Student: The target is a NifU family protein from unclassified Luteitalea: MPSRTAVEGVLTRVRPYLAADGGDIQLVELAGDEVRIRLVGACADCPTSHMTLHVGIERALRRLDPGLRLVQVA

The starting binder is a nanobody, with both chains numbered sequentially: QVQLQESGGGLVQAGGSLRLSCAASGSTSSLNEDDWDRQAPGKQRELVATIQKGGSTNYADSVKGRFTISRDNAKNTVYLQMNSLKPEDTAVYYCNASRWSRHILYEEYWGQGTQVTVSS

Computed backbone of the complex, before any changes:
């Protein structure tokens, strides 16, 4: 199980791409193999961005630990 | 657009070796990360190995010490060297390439897959 710090490192690499459109991402919880995050700001309600971000962030987490799964929360 | 083509799969006896190749064509210069995934019958697709543009690699526990991912940038080709193969390694192997950008955010590309069958 990767540390919270390692997971935050993955999210930090994504943030510049979110910030360009006024968005951000919060780590809500590490629960077993689930990484729970919340999209906030301008991209929070953009449906095309949600699917793309889910795929990319989950892939980046799985490169850290292949067992991880991403869960977006409200 | 990026197209990925896997090759090198086949039938091999347990304990044997295979080398898979994933040749990329198209707009490849901005790709950041390359992976190999596999999917065995009745199982979910799993990430097996990854290589980042800077050369960093990571592996699933089930293949550590047996599989090696590498890249030849001149040929735009990523390799998976598979040694000490086991029947449990039987699967369709897929390559994946991806990048992040400000406009599109995340792009990924998948190959069609190559079958690896390891007999006992």
């Amino acid at each position: 199980m990767p540390s919270r710090t390692a997971v935050e490192g993955v999210l930090t690499r994504v943030r510049p791409y979110l910030a360009a459109d006024g968005g951000d991402i919060q780590l809500v919880e590490l629960a077993g193999d689930e990484v729970r995050i919340r999209l906030v700001g301008a991209c929070a309600d953009c449906p095309t961005s949600h699917m793309t971000l889910h795929v990319g962030i989950e892939r980046a987490l799985r490169r850290l630990d292949p067992g991880l799964r991403l869960v977006q929360v409200a | 657009q990026v197209q990925l083509q896997e090759s090198g799969g086949g039938l091999v006896q347990a304990g044997g070796s295979l080398r898979l190749s994933c040749a990329a064509s198209g707009s490849t210069s901005s790709l950041n990360e390359d992976d190999w995934d596999r999917q065995a019958p009745g199982k979910q697709r799993e990430l097996v190995a990854t290589i980042q543009k800077g050369g960093s690699t990571n592996y699933a526990d089930s293949v550590k010490g047996r599989f090696t991912i590498s890249r030849d940038n001149a040929k735009n080709t990523v390799y998976l060297q598979m040694n000490s193969l086991k029947p449990e390694d039987t699967a369709v192997y897929y390559c994946n390439a991806s990048r992040w950008s400000r406009h599109i955010l995340y792009e990924e590309y998948w190959g069609q897959g190559t079958q690896v069958t390891v007999s006992s």

Tutor: Every structure here, and every gain, loss or unchanged result, is computed rather than measured.

Student: Does L105E, in the binder's CDR3, strengthen its hold on the target?

Tutor: No, predicted binding gets weaker. Leu105 rests against the target's Ser49 and Leu53, while the glutamate candidate cannot be placed reliably. Giving up that nonpolar contact may be costly in this setting. The starting design remains the incumbent.

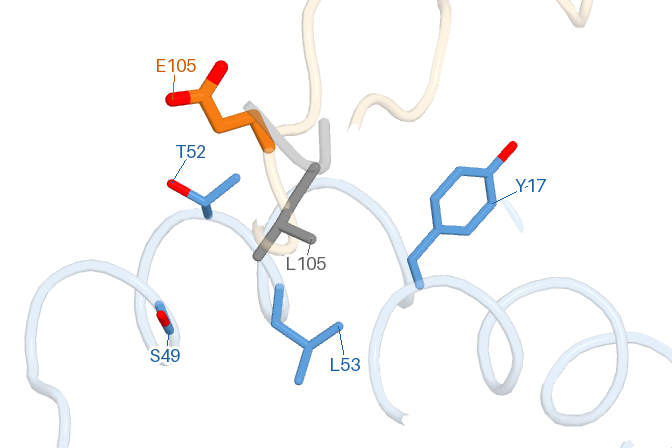
L105E, with the old side chain gray, the new one orange, and target Tyr17, Ser49, Thr52 and Leu53 blue. These views use one predicted model apiece and draw its polar contacts as dashes; only those that persist from model to model count as bonds in the text.

Student: True or false: I104F, next door, would boost affinity.

Tutor: True, predicted affinity goes up. Ile104 only grazes target Thr52. Phe104 lies against the target's Leu18, Asp21, Gly23, Ala42, Cys43, Ser49 and Leu53, with a backbone hydrogen bond to Thr52. The larger ring probably fills space that isoleucine leaves empty. Binder Trp100 also gains target Ile57, while binder Leu105 loses target Leu53. This candidate becomes the incumbent.

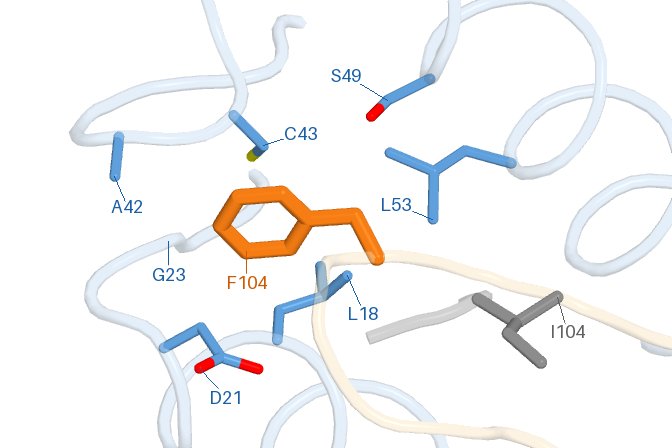
I104F, with the old binder laid onto the new pose, near target Leu18, Asp21, Ser49 and Leu53.

Student: What does W100F, also in CDR3, do to binding?

Tutor: Nothing notable; modelled binding holds steady. Trp100 touches the target's Val14, Tyr17, Leu53, Gly56 and Ile57. Phe100 trades Leu53 for Arg13 and Ala60, and meets Tyr17 through a backbone hydrogen bond. As the pose shifts, binder Asn32 bonds to target Arg13, but binder Asp35 and Asp37 lose their salt bridges to target Arg59. Gains and losses may cancel, and the incumbent stays.

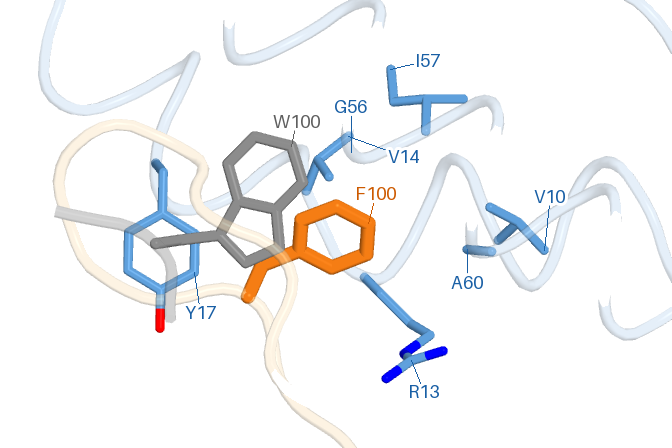
W100F among target Arg13, Val14, Tyr17, Gly56, Ile57 and Ala60.

Student: Rate N32D in CDR1 together with G54D in CDR2: helps, hurts, or neutral?

Tutor: Hurts badly, by prediction. Asn32 only brushes target Tyr17, Gly54 has no consistent partner, and the candidate has no dependable pose. Those sparse contacts don't explain the drop, and neither mutation can be blamed alone. Both are discarded.

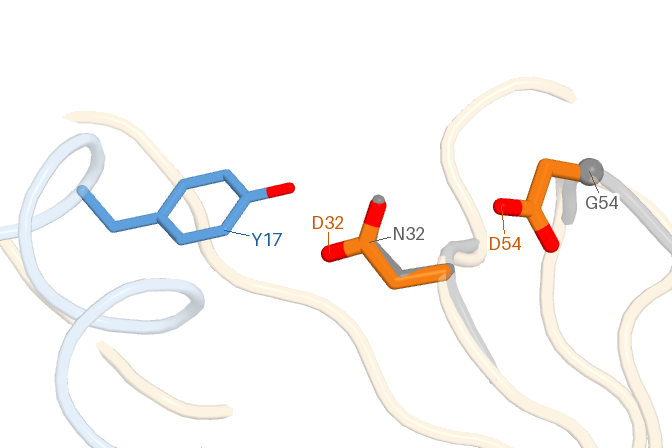
N32D and G54D laid onto the earlier pose, with target Tyr17.

Student: Does N32Q combined with W100F strengthen the hold?

Tutor: Yes, it strengthens predicted binding. The pose shifts, and Gln32 lies against target Arg13, hydrogen bonding to its side chain and backbone. Phe100 sits among the target's Arg13, Val14, Tyr17, Gly56, Ile57 and Ala60. Binder Ser98 also bonds to target Arg13, and binder Asp37 switches its salt bridge from target Arg59 to Arg63. Since W100F alone is neutral, glutamine's longer reach likely makes the difference, at least alongside Phe100. Both mutations carry forward.

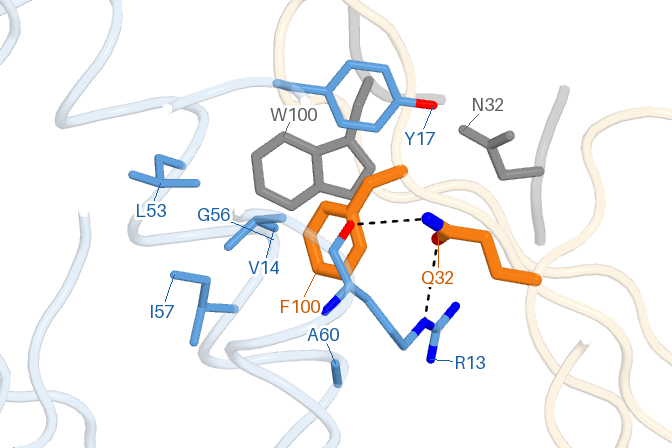
N32Q and W100F with target Arg13, Val14, Tyr17, Ile57 and Ala60.

Student: True or false: F104Y would raise affinity.

Tutor: True, computed affinity rises. In the incumbent, Phe104 contacts the target's Tyr17, Leu18, Ser49 and Leu53. Tyr104 keeps them all and adds a hydrogen bond to target Asp21. Its hydroxyl plausibly suits the acidic edge of this largely nonpolar patch. This is the new incumbent.

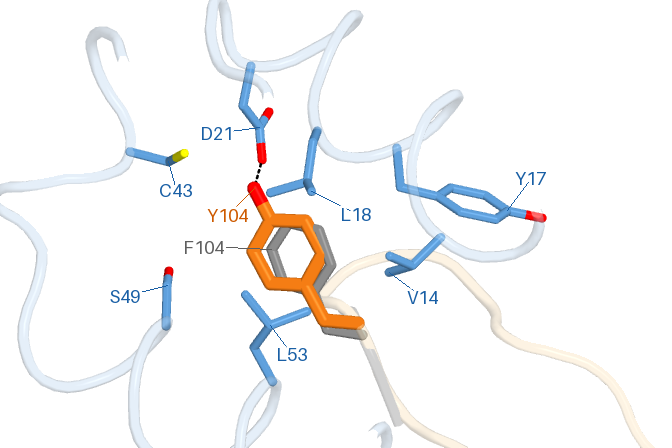
F104Y beside target Tyr17, Leu18, Asp21, Ser49 and Leu53.

Student: What does S101G, in CDR3, do to binding?

Tutor: It weakens predicted binding. Serine and glycine both just skim target Tyr17, though binder Glu33 stops resting against target Arg13. The contacts explain little; glycine may make the loop too flexible. Ser101 stays.

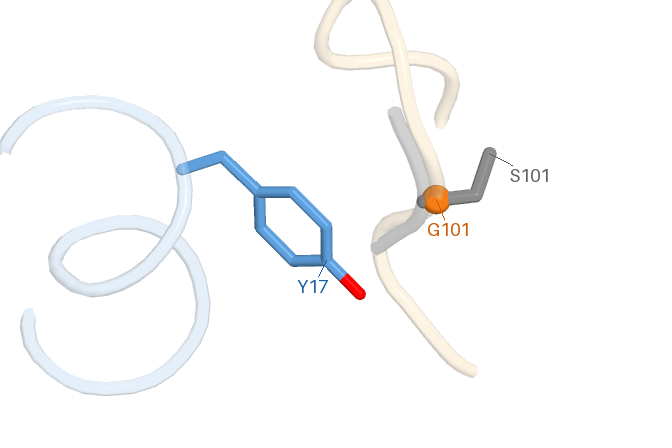
S101G near target Tyr17.

Student: How would you rate S98Y, in the same loop?

Tutor: It is predicted to hurt severely. Ser98 makes backbone and side-chain hydrogen bonds with target Arg13, and with tyrosine no trustworthy pose emerges. A bulky ring probably cannot fit where the small serine meets that arginine. The incumbent stands.

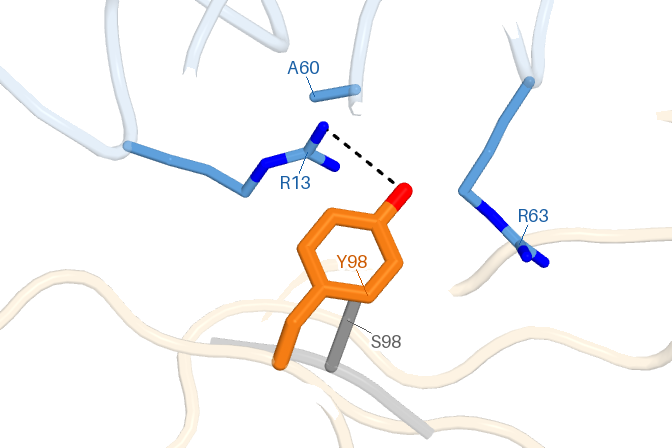
S98Y with target Arg13, Ala60 and Arg63.

Student: Does F100I tighten the binder's grip?

Tutor: No, computed binding stays roughly where it was. Ile100 keeps the target's Arg13, Val14 and Ala60 and the backbone bond to Tyr17, but no longer packs against Tyr17, Gly56 or Ile57. Binder Tyr104 loses its bond to target Asp21, while new contacts, such as binder Arg102 on target Tyr17, may compensate. A ring seems optional here, but the incumbent keeps Phe100.

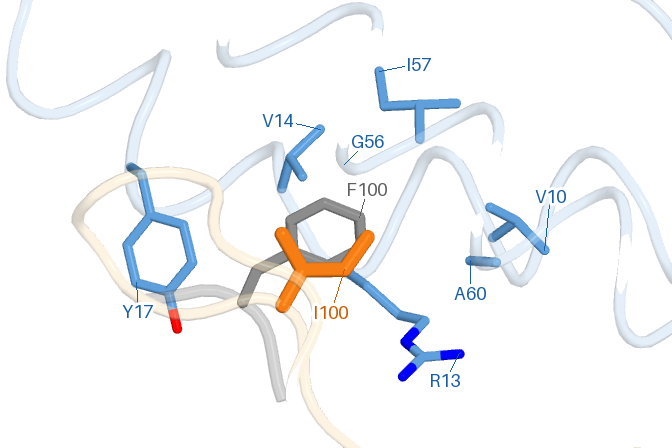
F100I among target Arg13, Val14, Tyr17, Gly56, Ile57 and Ala60.

Student: True or false: F100D with Y104T would boost affinity.

Tutor: False; predicted affinity falls steeply. The incumbent's rings cover the target's Val14, Tyr17, Leu18, Leu53 and Ile57, whereas this candidate has no reliable placement. Small polar side chains presumably suit that greasy surface poorly, although the two mutations' effects can't be separated. Neither is kept.

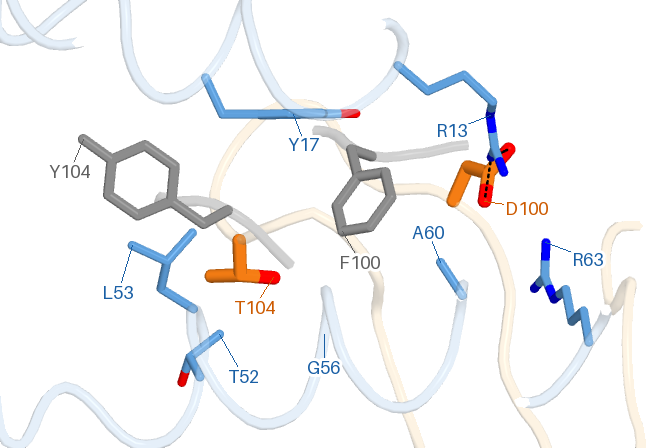
F100D and Y104T with target Arg13, Tyr17, Thr52, Leu53 and Ala60.

Student: What does S101E do to binding?

Tutor: It greatly weakens modelled binding. Glutamate, like serine, hardly reaches target Tyr17, so the contacts offer no explanation. With glycine also faring worse, serine may matter for the loop's shape. It remains in place.

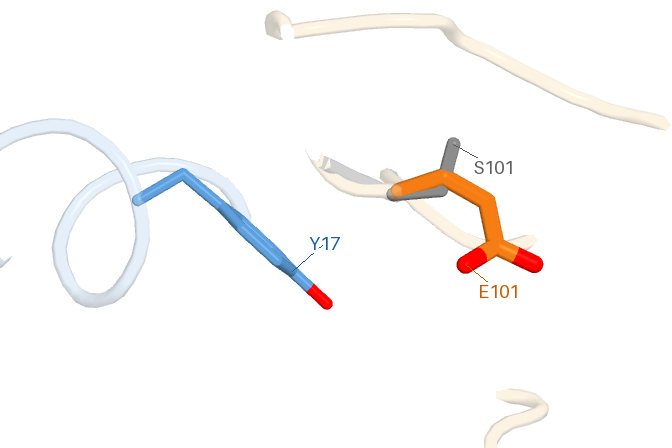
S101E near target Tyr17.

Student: Rate the CDR3 pair N96A and Y104D: helps, hurts, or neutral?

Tutor: Hurts, and the predicted loss is large. Asn96 leans on target Arg63, which alanine scarcely reaches. Asp104 holds none of tyrosine's contacts, and binder Ser98 loses its backbone bond to target Arg13. Replacing a ring with an acid near target Asp21 is a plausible cause, but N96A may contribute. The incumbent is unchanged.

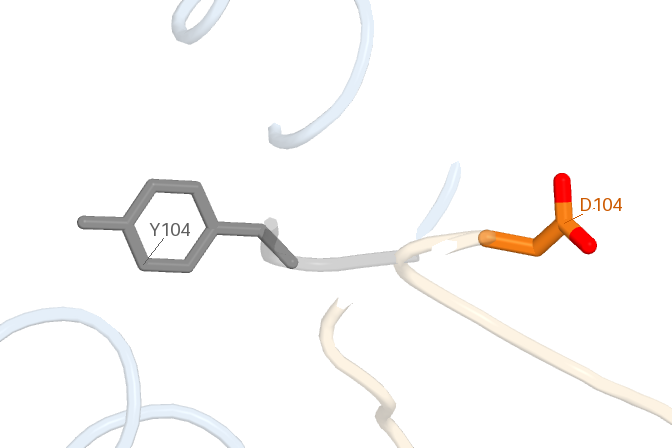
Y104D, with the old binder laid onto the new pose and no target residue close enough to draw.

Student: Does D35Q, in CDR1, strengthen the hold?

Tutor: No, binding is expected to weaken. Asp35 forms a salt bridge with target Arg63. Gln35 touches that arginine and bonds to its backbone, but a neutral amide apparently cannot replace the charge pair. Binder Leu47 also loses target Arg63, and binder Ser98 its backbone bond to target Arg13. Asp35 stays.

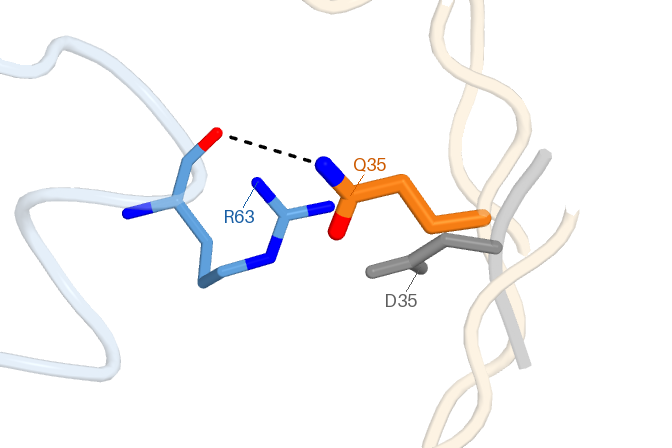
D35Q beside target Arg63.

Student: True or false: S98K plus Y106D, both in CDR3, would improve affinity.

Tutor: False; computed affinity drops sharply. In the incumbent, Ser98 bonds to target Arg13 and Tyr106 lies across target Gly56, Arg59 and Ala60. The candidate yields no credible pose. Lysine might repel Arg13, and aspartate lacks the ring's broad surface; either or both could be responsible. Both are dropped.

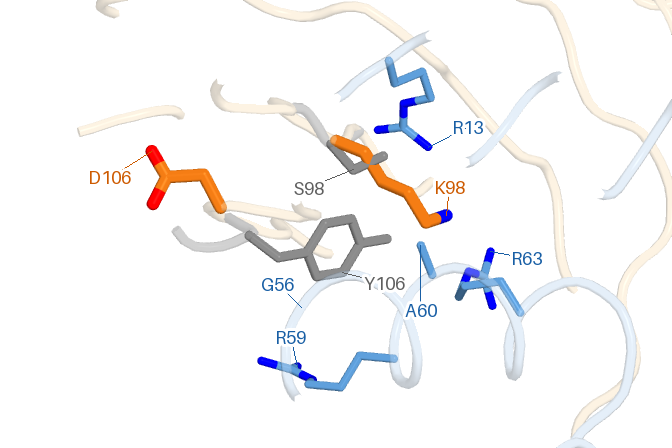
S98K and Y106D laid onto the earlier pose, with target Arg13, Gly56, Arg59, Ala60 and Arg63.

Student: What does Y106S do on its own?

Tutor: It weakens predicted binding drastically, leaving the pose uncertain. The target's small Gly56 and Ala60 probably leave a shallow stretch of helix that tyrosine can cover and serine cannot. The incumbent keeps Tyr106.

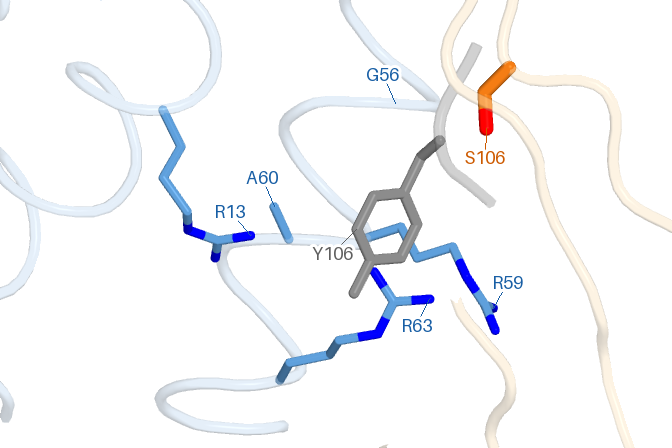
Y106S with target Gly56, Arg59 and Ala60.

Student: Rate L105E on the present incumbent: helps, hurts, or neutral?

Tutor: Helps, according to the prediction. Leu105 now only grazes target Thr52, and Glu105 settles against it. Binder Arg102 gains contact with target Tyr17, and binder Tyr106 a backbone hydrogen bond to target Arg59, though binder Glu33 loses its packing against target Arg13.

The same mutation hurts in the starting design, where leucine covers target Ser49 and Leu53. Binder Tyr104 now covers those, which may free position 105 for a charged side chain. The mutation is kept.

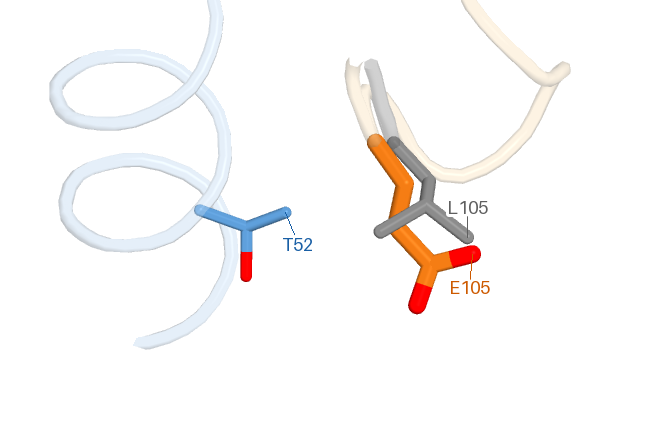
L105E beside target Thr52.

Student: Which design comes out best overall?

Tutor: The one carrying N32Q, W100F, I104Y and L105E, which has a confidently modelled interface and is predicted to bind far better than the start: QVQLQESGGGLVQAGGSLRLSCAASGSTSSLQEDDWDRQAPGKQRELVATIQKGGSTNYADSVKGRFTISRDNAKNTVYLQMNSLKPEDTAVYYCNASRFSRHYEYEEYWGQGTQVTVSS

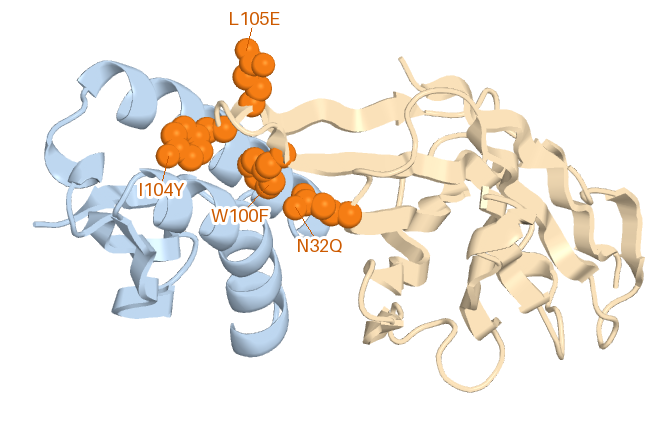
The whole final complex, target pale blue and binder pale orange, with side chains that differ from the start as orange spheres.

Student: So what does this target want from a binder?

Tutor: The predictions favor large CDR3 side chains covering its helices. Binder position 100 suits a hydrophobic residue against target Val14, with tryptophan and isoleucine each comparable to phenylalanine. Position 104 favors a ring against target Leu18 and Leu53, preferably tyrosine, which also bonds to Asp21. Position 106 favors tyrosine over target Gly56 and Ala60.

Around that core, they favor polar partners for the target's arginines: binder Gln32, Glu33 and Ser98 for Arg13, binder Asp35 and Asp37 for Arg63, and binder Glu108 for Arg59. Glutamate at 105 is favored only in the later setting, where its neighbor covers the nonpolar patch.

They disfavor small polar replacements for the binder's core rings, bulk at 98, loss of the charge at 35, and aspartates at 32 and 54 together. Glycine and glutamate at 101 are also best avoided, even though that position hardly touches the target.